Student: How does a binder grip a helical surface that mixes greasy side chains with acidic ones? My target is an HNH homing endonuclease, and I start from a 77-residue minibinder.

Target: MTSNNHAKIHIHYAKQIYYAMRKRAIASDEICKEWAKPKTGFEAFYDWVVNVSGYAVGYRLDRNILFPGNKLYAPHTCEFSPTYIHTLFTNCDKTSNNRANNDLPLGVRLARFDRWRLPVYVSQCRTLGKQTTLGSFDDPMAAHVAWQHAKMESILECIDLYQMEDVHSVNVVQALLERVDKLDKDIAQGRETILLQ

Starting binder: MTRAQRLDYLAKELDSYAQFVVIYFRRHEYYMDLAEQNKGDGGDYAYYMYKADQFWAQKEKHKEMYAETLAEYNAVA

Predicted structure:
Amino acid sequence: MTSNNHAKIHIHYAKQIYYAMRKRAIASDEICKEWAKPKTGFEAFYDWVVNVSGYAVGYRLDRNILFPGNKLYAPHTCEFSPTYIHTLFTNCDKTSNNRANNDLPLGVRLARFDRWRLPVYVSQCRTLGKQTTLGSFDDPMAAHVAWQHAKMESILECIDLYQMEDVHSVNVVQALLERVDKLDKDIAQGRETILLQ
Amino acid sequence: MTRAQRLDYLAKELDSYAQFVVIYFRRHEYYMDLAEQNKGDGGDYAYYMYKADQFWAQKEKHKEMYAETLAEYNAVA
Repeated sequence: MTSNNHAKIHIHYAKQIYYAMRKRAIASDEICKEWAKPKTGFEAFYDWVVNVSGYAVGYRLDRNILFPGNKLYAPHTCEFSPTYIHTLFTNCDKTSNNRANNDLPLGVRLARFDRWRLPVYVSQCRTLGKQTTLGSFDDPMAAHVAWQHAKMESILECIDLYQMEDVHSVNVVQALLERVDKLDKDIAQGRETILLQ
Repeated sequence: MTRAQRLDYLAKELDSYAQFVVIYFRRHEYYMDLAEQNKGDGGDYAYYMYKADQFWAQKEKHKEMYAETLAEYNAVA
């Protein structure tokens, strides 16, 4: 059995992905020159999908996992990965969550006040579509540390699933491990995690 | 894939498995500390020991994957 893409993409589906990508690339610097060309852009993209991209059925095109915060669609910034990888970093930016959570760390909400009128904080983390309550705390930083640990384990669980897929990339694994390392360092230094993208 | 590209890919796998060994060992130690803090609480102690054992098994698994990948690297090199 060859080590090429395990399942070949139908060309009409690849066109749907290409035009969706072109729509998402709002600025001209959000798509590489080769893929942006009017007459040859799709052929260059399709060649990359078939020969390089790590495409498998059910995978989605991503421009963020390999390089956090990246907006450029290009062969070296993109790859295909399962949806459960894509959703790992949803709502993990304290600076862009501009309303209910301004003063509280990621993963932490004020749940209630106790009979002494002191605040009770709850820590929650979502893994594979399931939200788990991690505990109640009188200190928002303690609640956040619980979230930091749970998020590390969520990423590690998703990596373990991903490595069992027929098609997987060591570059995606290494990129996810960088986020695990960031959380591990923040915990060790008693530091709040402001952004995990 | 060229020989050089294959060796580069295997080197990245070796690096990732080495990182997994360190990370899973630290997760194991974290739960062992929680278990020690909760001796005498049968439910919480049992849960923390279960988690510690799971992370130890993951560490051992990635040690084996490292050894297998190293053998492949050396065969290609």

Tutor: It has to cover nonpolar groups without stranding charges away from water. The target's L156, V170, L177 and V180 lie among the acids E153, D160, E178, D181 and D184, facing the binder's first two helices. All structures and outcomes here are model predictions, untested by experiment.

Student: In the first trial, does the binder change F55L make it stick better?

Tutor: No, predicted binding gets worse. In helix 2, F55 rests against the target's E153, while leucine makes no lasting contact. A broad ring probably reaches that side chain better. The starting design remains the parent, the best so far.

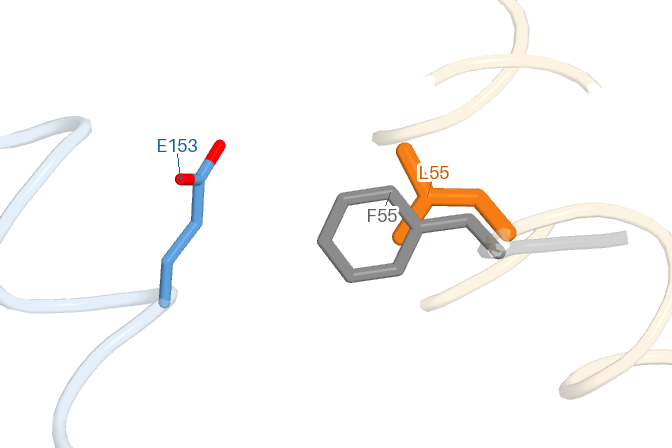
F55L beside the target's E153, with the old side chain gray, the new one orange and target residues blue. Each close-up shows one of several predicted models, with close polar atoms joined by dashes; the discussion ignores those that don't recur across predictions.

Student: What verdict would you give Y9E with K12P?

Tutor: Strongly unfavourable; the model cannot place this binder reliably. In the parent's helix 1, Y9 and K12 cover the target's V170, and K12 also hydrogen-bonds to N171 and Q174. Proline may disrupt the helix, though the changes cannot be judged separately.

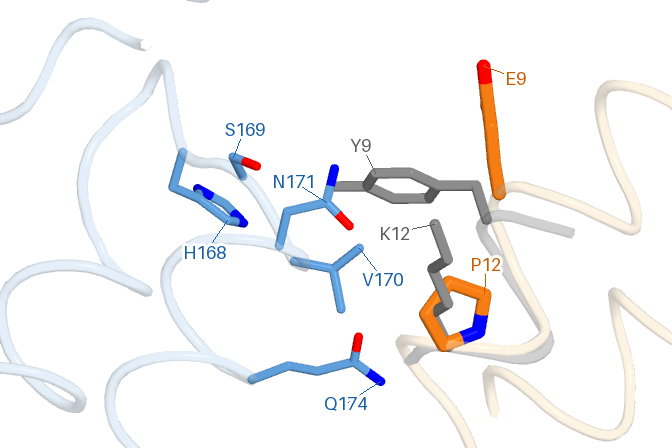
K12P and Y9E overlaid on the parent's pose, near the target's V170, N171 and Q174.

Student: How do K12A and F55I affect the thermodynamic favourability of binding?

Tutor: It is predicted to fall sharply. A12 keeps the target's V170 and the backbone hydrogen bond to Q174, but loses the bond to N171. I55 loses E153, as leucine did. Both shortened side chains may contribute.

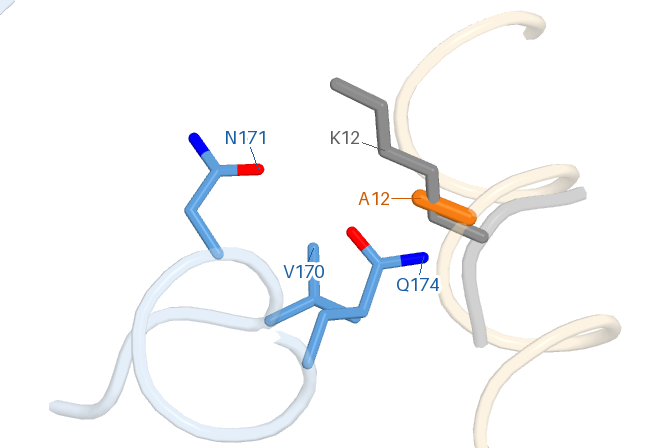
K12A with the target's V170, N171 and Q174.

Student: Do S16H and K61S improve the grip?

Tutor: No, predicted binding is far worse, with no dependable pose. The binder's S16 only grazes the target's V170, V173, Q174 and L177, and K61 has no regular partner. Histidine may be too bulky for the space around S16, but that is an inference from a double change.

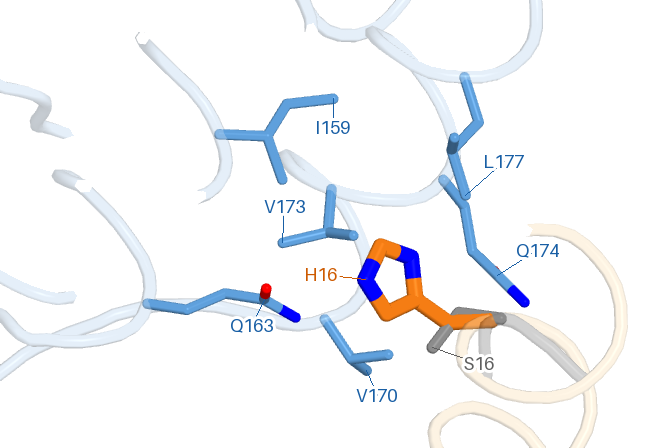
S16H overlaid on the parent's pose, near the target's V170, V173, Q174 and L177.

Student: Your verdict on R26Q?

Tutor: Unfavourable; expected binding goes down. R26 in helix 1 forms a salt bridge with the target's D184, which the shorter, neutral glutamine merely brushes. This lone change suggests that the charge pair matters.

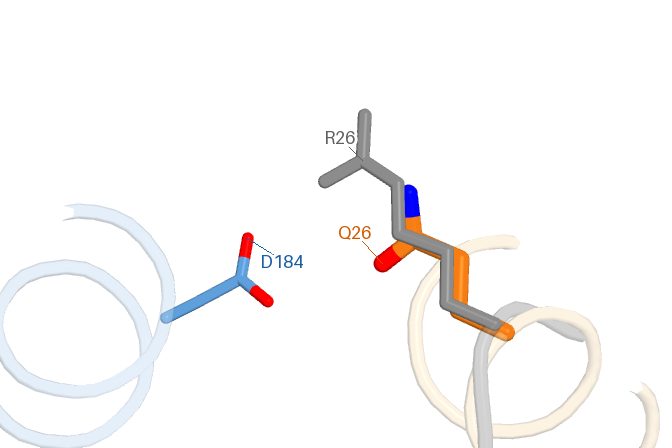
R26Q beside the target's D184.

Student: What happens to binding energetics with K12E and Q58M?

Tutor: They become much less favourable in the model, and the binder shifts. E12 loses lysine's hold on the target's V170, N171 and Q174, while position 58 trades a faint contact with D160 for one with I159. Adding an acid opposite an acidic surface may be part of the cost.

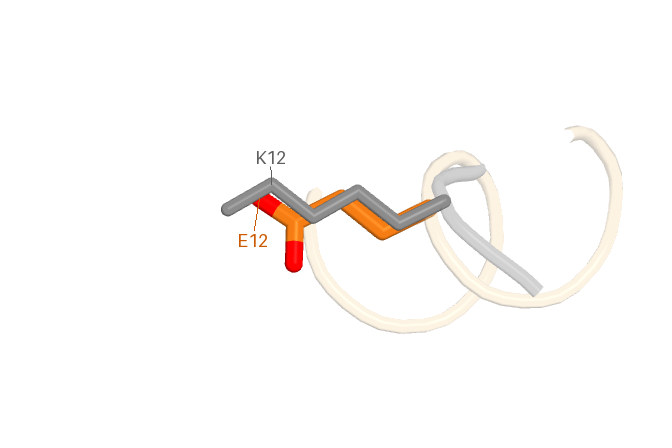
K12E with the old binder overlaid on the new pose, and no target residue near enough to draw.

Student: Does the binder hold tighter with I23L and Y30W?

Tutor: No, it is predicted to bind far worse. The binder's I23 spans the target's L156 and V180, whereas leucine keeps only V180. W30 still meets H149, as tyrosine did. Isoleucine's branching may fit better, or tryptophan may be too large.

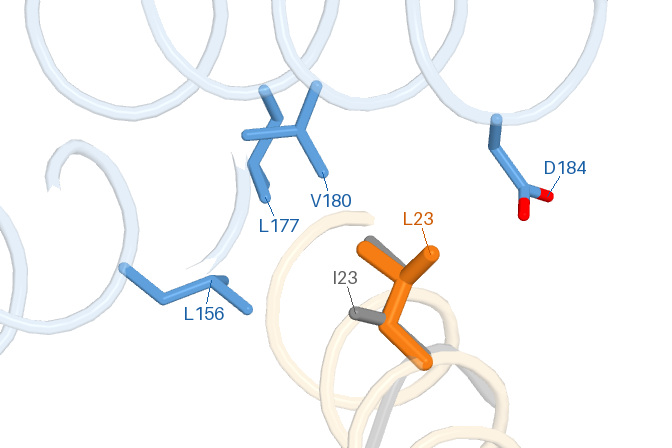
I23L among the target's L156, L177, V180 and D184.

Student: How would you judge Y9I with Y30H?

Tutor: Neutral; computed binding is about flat, so the parent stays. I9 lets go of the target's V170, and H30 keeps the contact with H149. Neither tyrosine seems essential, unless the effects cancel.

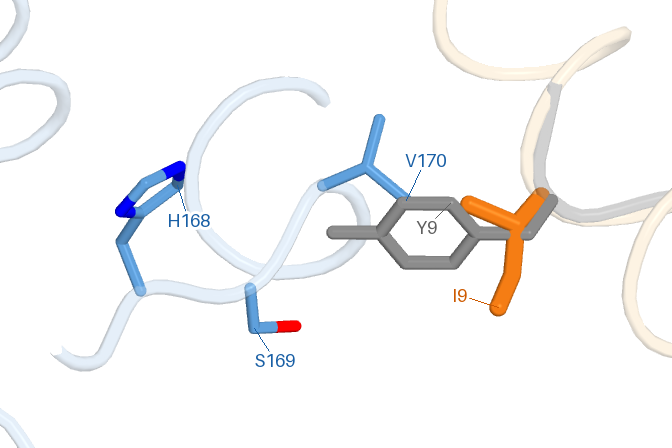
Y9I near the target's H168, S169 and V170.

Student: How does favourability respond to Y24N and R26K?

Tutor: The prediction drops steeply, leaving no trustworthy pose. In the parent, Y24 lies against the target's L156 and R26 pairs with D184. Lysine keeps the charge but lacks arginine's broad hydrogen-bonding tip, and asparagine loses the ring. Without a pose, contacts cannot tell us which matters.

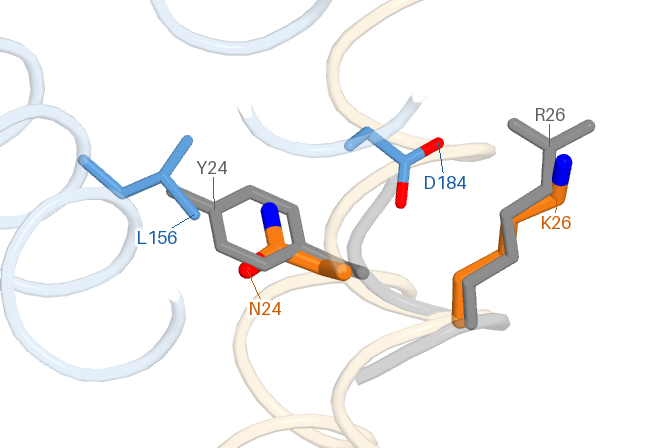
R26K and Y24N overlaid on the parent's pose, with the target's L156 and D184.

Student: Do Q19R and Q58K make it stick better?

Tutor: Yes, predicted binding improves, and this becomes the parent. R19 in helix 1 keeps glutamine's contact with the target's L177 and adds salt bridges to E178 and D181. K58 in helix 2 turns a glancing contact with D160 into a salt bridge. Elsewhere, the binder's D15 hydrogen-bonds to Q174, and I23 and R26 settle against D184. Both new charges plausibly suit the acids, so they share the credit.

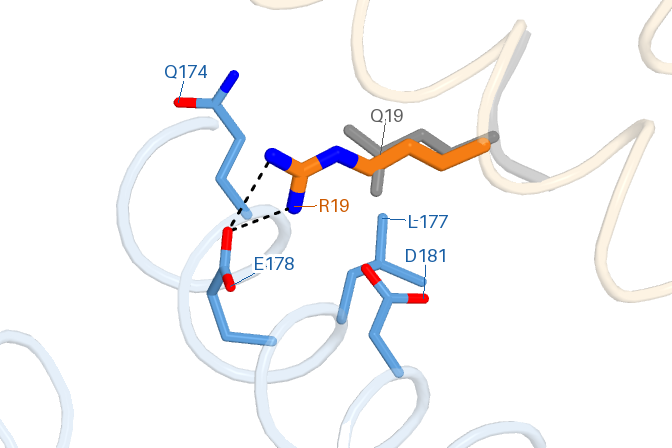
Q19R with the target's Q174, L177, E178 and D181.

Student: What is the verdict on R27A with K51H?

Tutor: Very unfavourable; modelled binding falls far below the new parent's. R27 hydrogen-bonds to the target's H149 and lies along M152 and E153, and both R27 and K51 form salt bridges with E153. Neither replacement keeps these contacts, which probably leaves that patch poorly held.

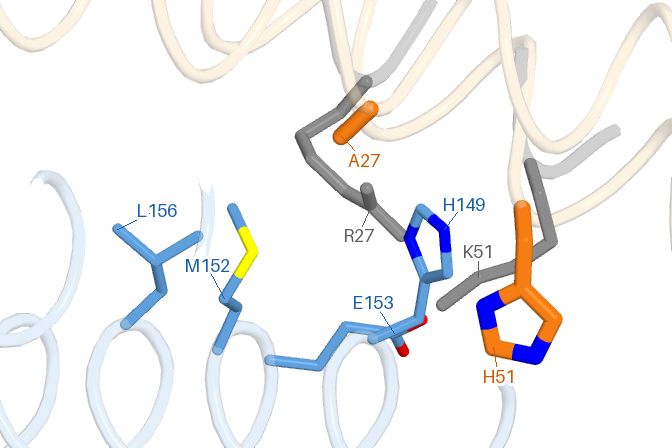
R27A and K51H with the target's H149, M152, E153 and L156.

Student: And the thermodynamic effect of Y24D with F55Y?

Tutor: Predicted favourability is essentially unaffected, so neither is kept. D24 loses the target's L156 and a hydrogen bond that Y24 makes to D160 in this parent. I23 and R26 also ease away from D184. Y55 retains the ring contact with E153 and adds a hydrogen bond, perhaps compensating. So losing Y24 need not be ruinous.

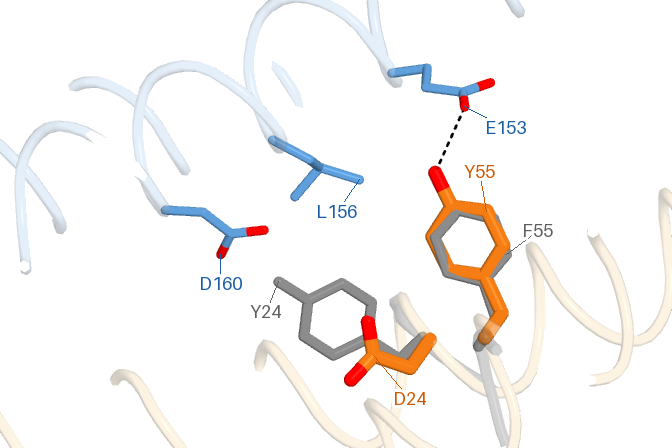
F55Y and Y24D with the target's E153, L156 and D160.

Student: Does binding strengthen with D15N and R27W?

Tutor: No, it is expected to be far weaker, and the pose is uncertain. The changes remove the binder's D15, partner to the target's Q174, and R27, partner to H149, M152 and E153. Tryptophan's bulky double ring may not fit, though D15N could contribute.

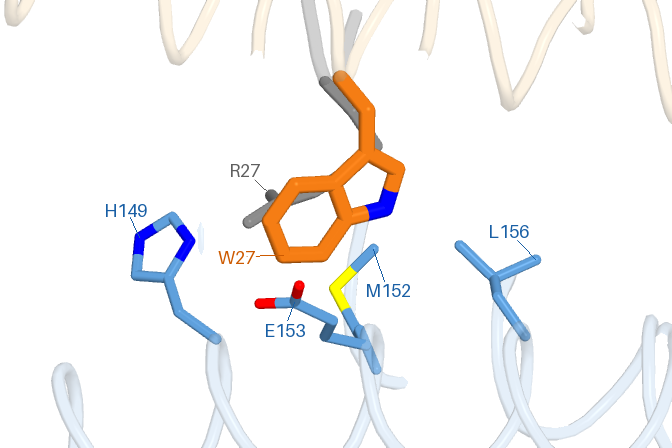
R27W with the target's H149, M152, E153 and L156.

Student: What verdict does F20L get?

Tutor: Favourable; predicted binding goes up, making this the parent. F20 in helix 1 touches the target's L156, I159, V173 and L177, yet leucine keeps only L177. The binder's E13 now rests on V170 and H62 hydrogen-bonds to Q163, while I23 and R26 sit less snugly against D184. The contacts don't readily explain the gain; perhaps a smaller side chain lets the helices seat better.

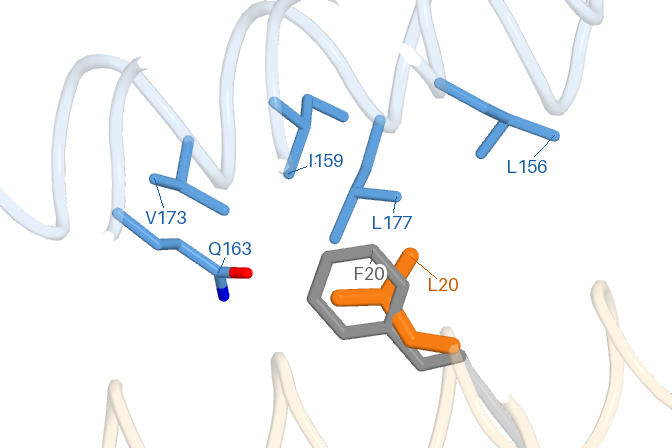
F20L among the target's L156, I159, Q163, V173 and L177.

Student: Where does favourability go with Y9S and R27Q?

Tutor: Down, by prediction. S9 only skims the target's V170. Q27 keeps M152 and hydrogen-bonds to E153, but loses the salt bridge and the bond to H149. Since Y9I was tolerated in an earlier pair, I suspect position 27 more.

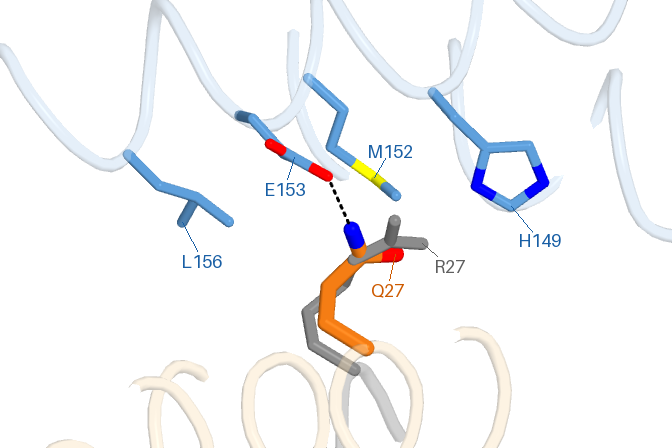
R27Q with the target's H149, M152, E153 and L156.

Student: Do R27F and D44K make it bind better?

Tutor: No, computed binding stays roughly where it was, and the parent stands. F27 gives up arginine's polar bonds but lies across the target's H149, M152, E153 and L156. Position 44 stays off the interface. The binder's L20 gains I159 and I23 gains M152, while K12 loses its backbone bond to Q174. Well-fitted nonpolar contact can apparently stand in for charge here.

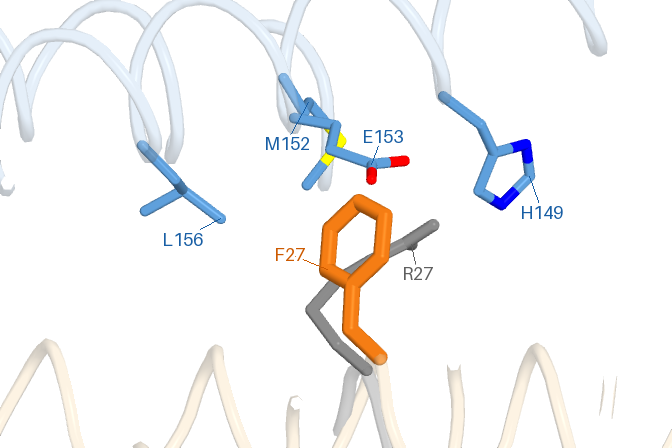
R27F with the target's H149, M152, E153 and L156.

Student: Which design comes out best, and what does this target want?

Tutor: The design carrying Q19R, F20L and Q58K, which is predicted to bind better than the start and has a confidently modelled interface.

Final binder: MTRAQRLDYLAKELDSYARLVVIYFRRHEYYMDLAEQNKGDGGDYAYYMYKADQFWAKKEKHKEMYAETLAEYNAVA

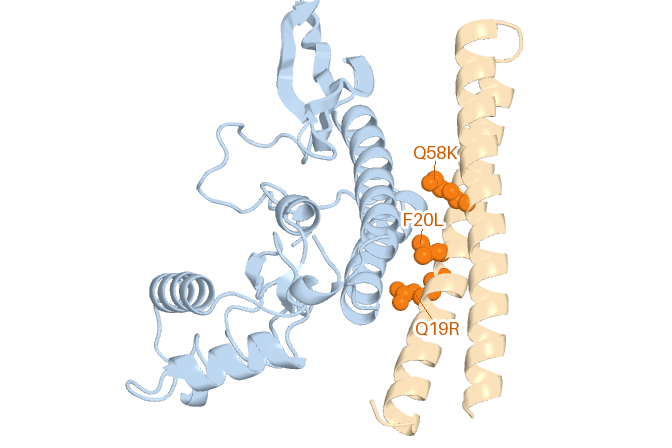
The final complex, with the target pale blue, the binder pale orange and side chains that differ from the start as orange spheres.

Tutor: The predictions favor long, positive binder side chains opposite the target's acids: R19 at E178 and D181, R26 at D184, R27 and K51 at E153, and K58 at D160. Between them, they favor moderate-sized nonpolar residues, with L20 against L177 and I23 across L156 and V180. K12 appears to secure the region around V170, N171 and Q174.

Position 55 seems to need an aromatic ring against E153. Position 27 seems to need broad, well-fitting contact, from arginine or possibly phenylalanine, while positions 9, 24 and 30 show some latitude.

The predictions argue against neutralizing R26 or putting leucine at 55. With less certainty, since these changes came in pairs, they also discourage replacing K12, adding bulk at 16, and putting alanine, glutamine or tryptophan at 27.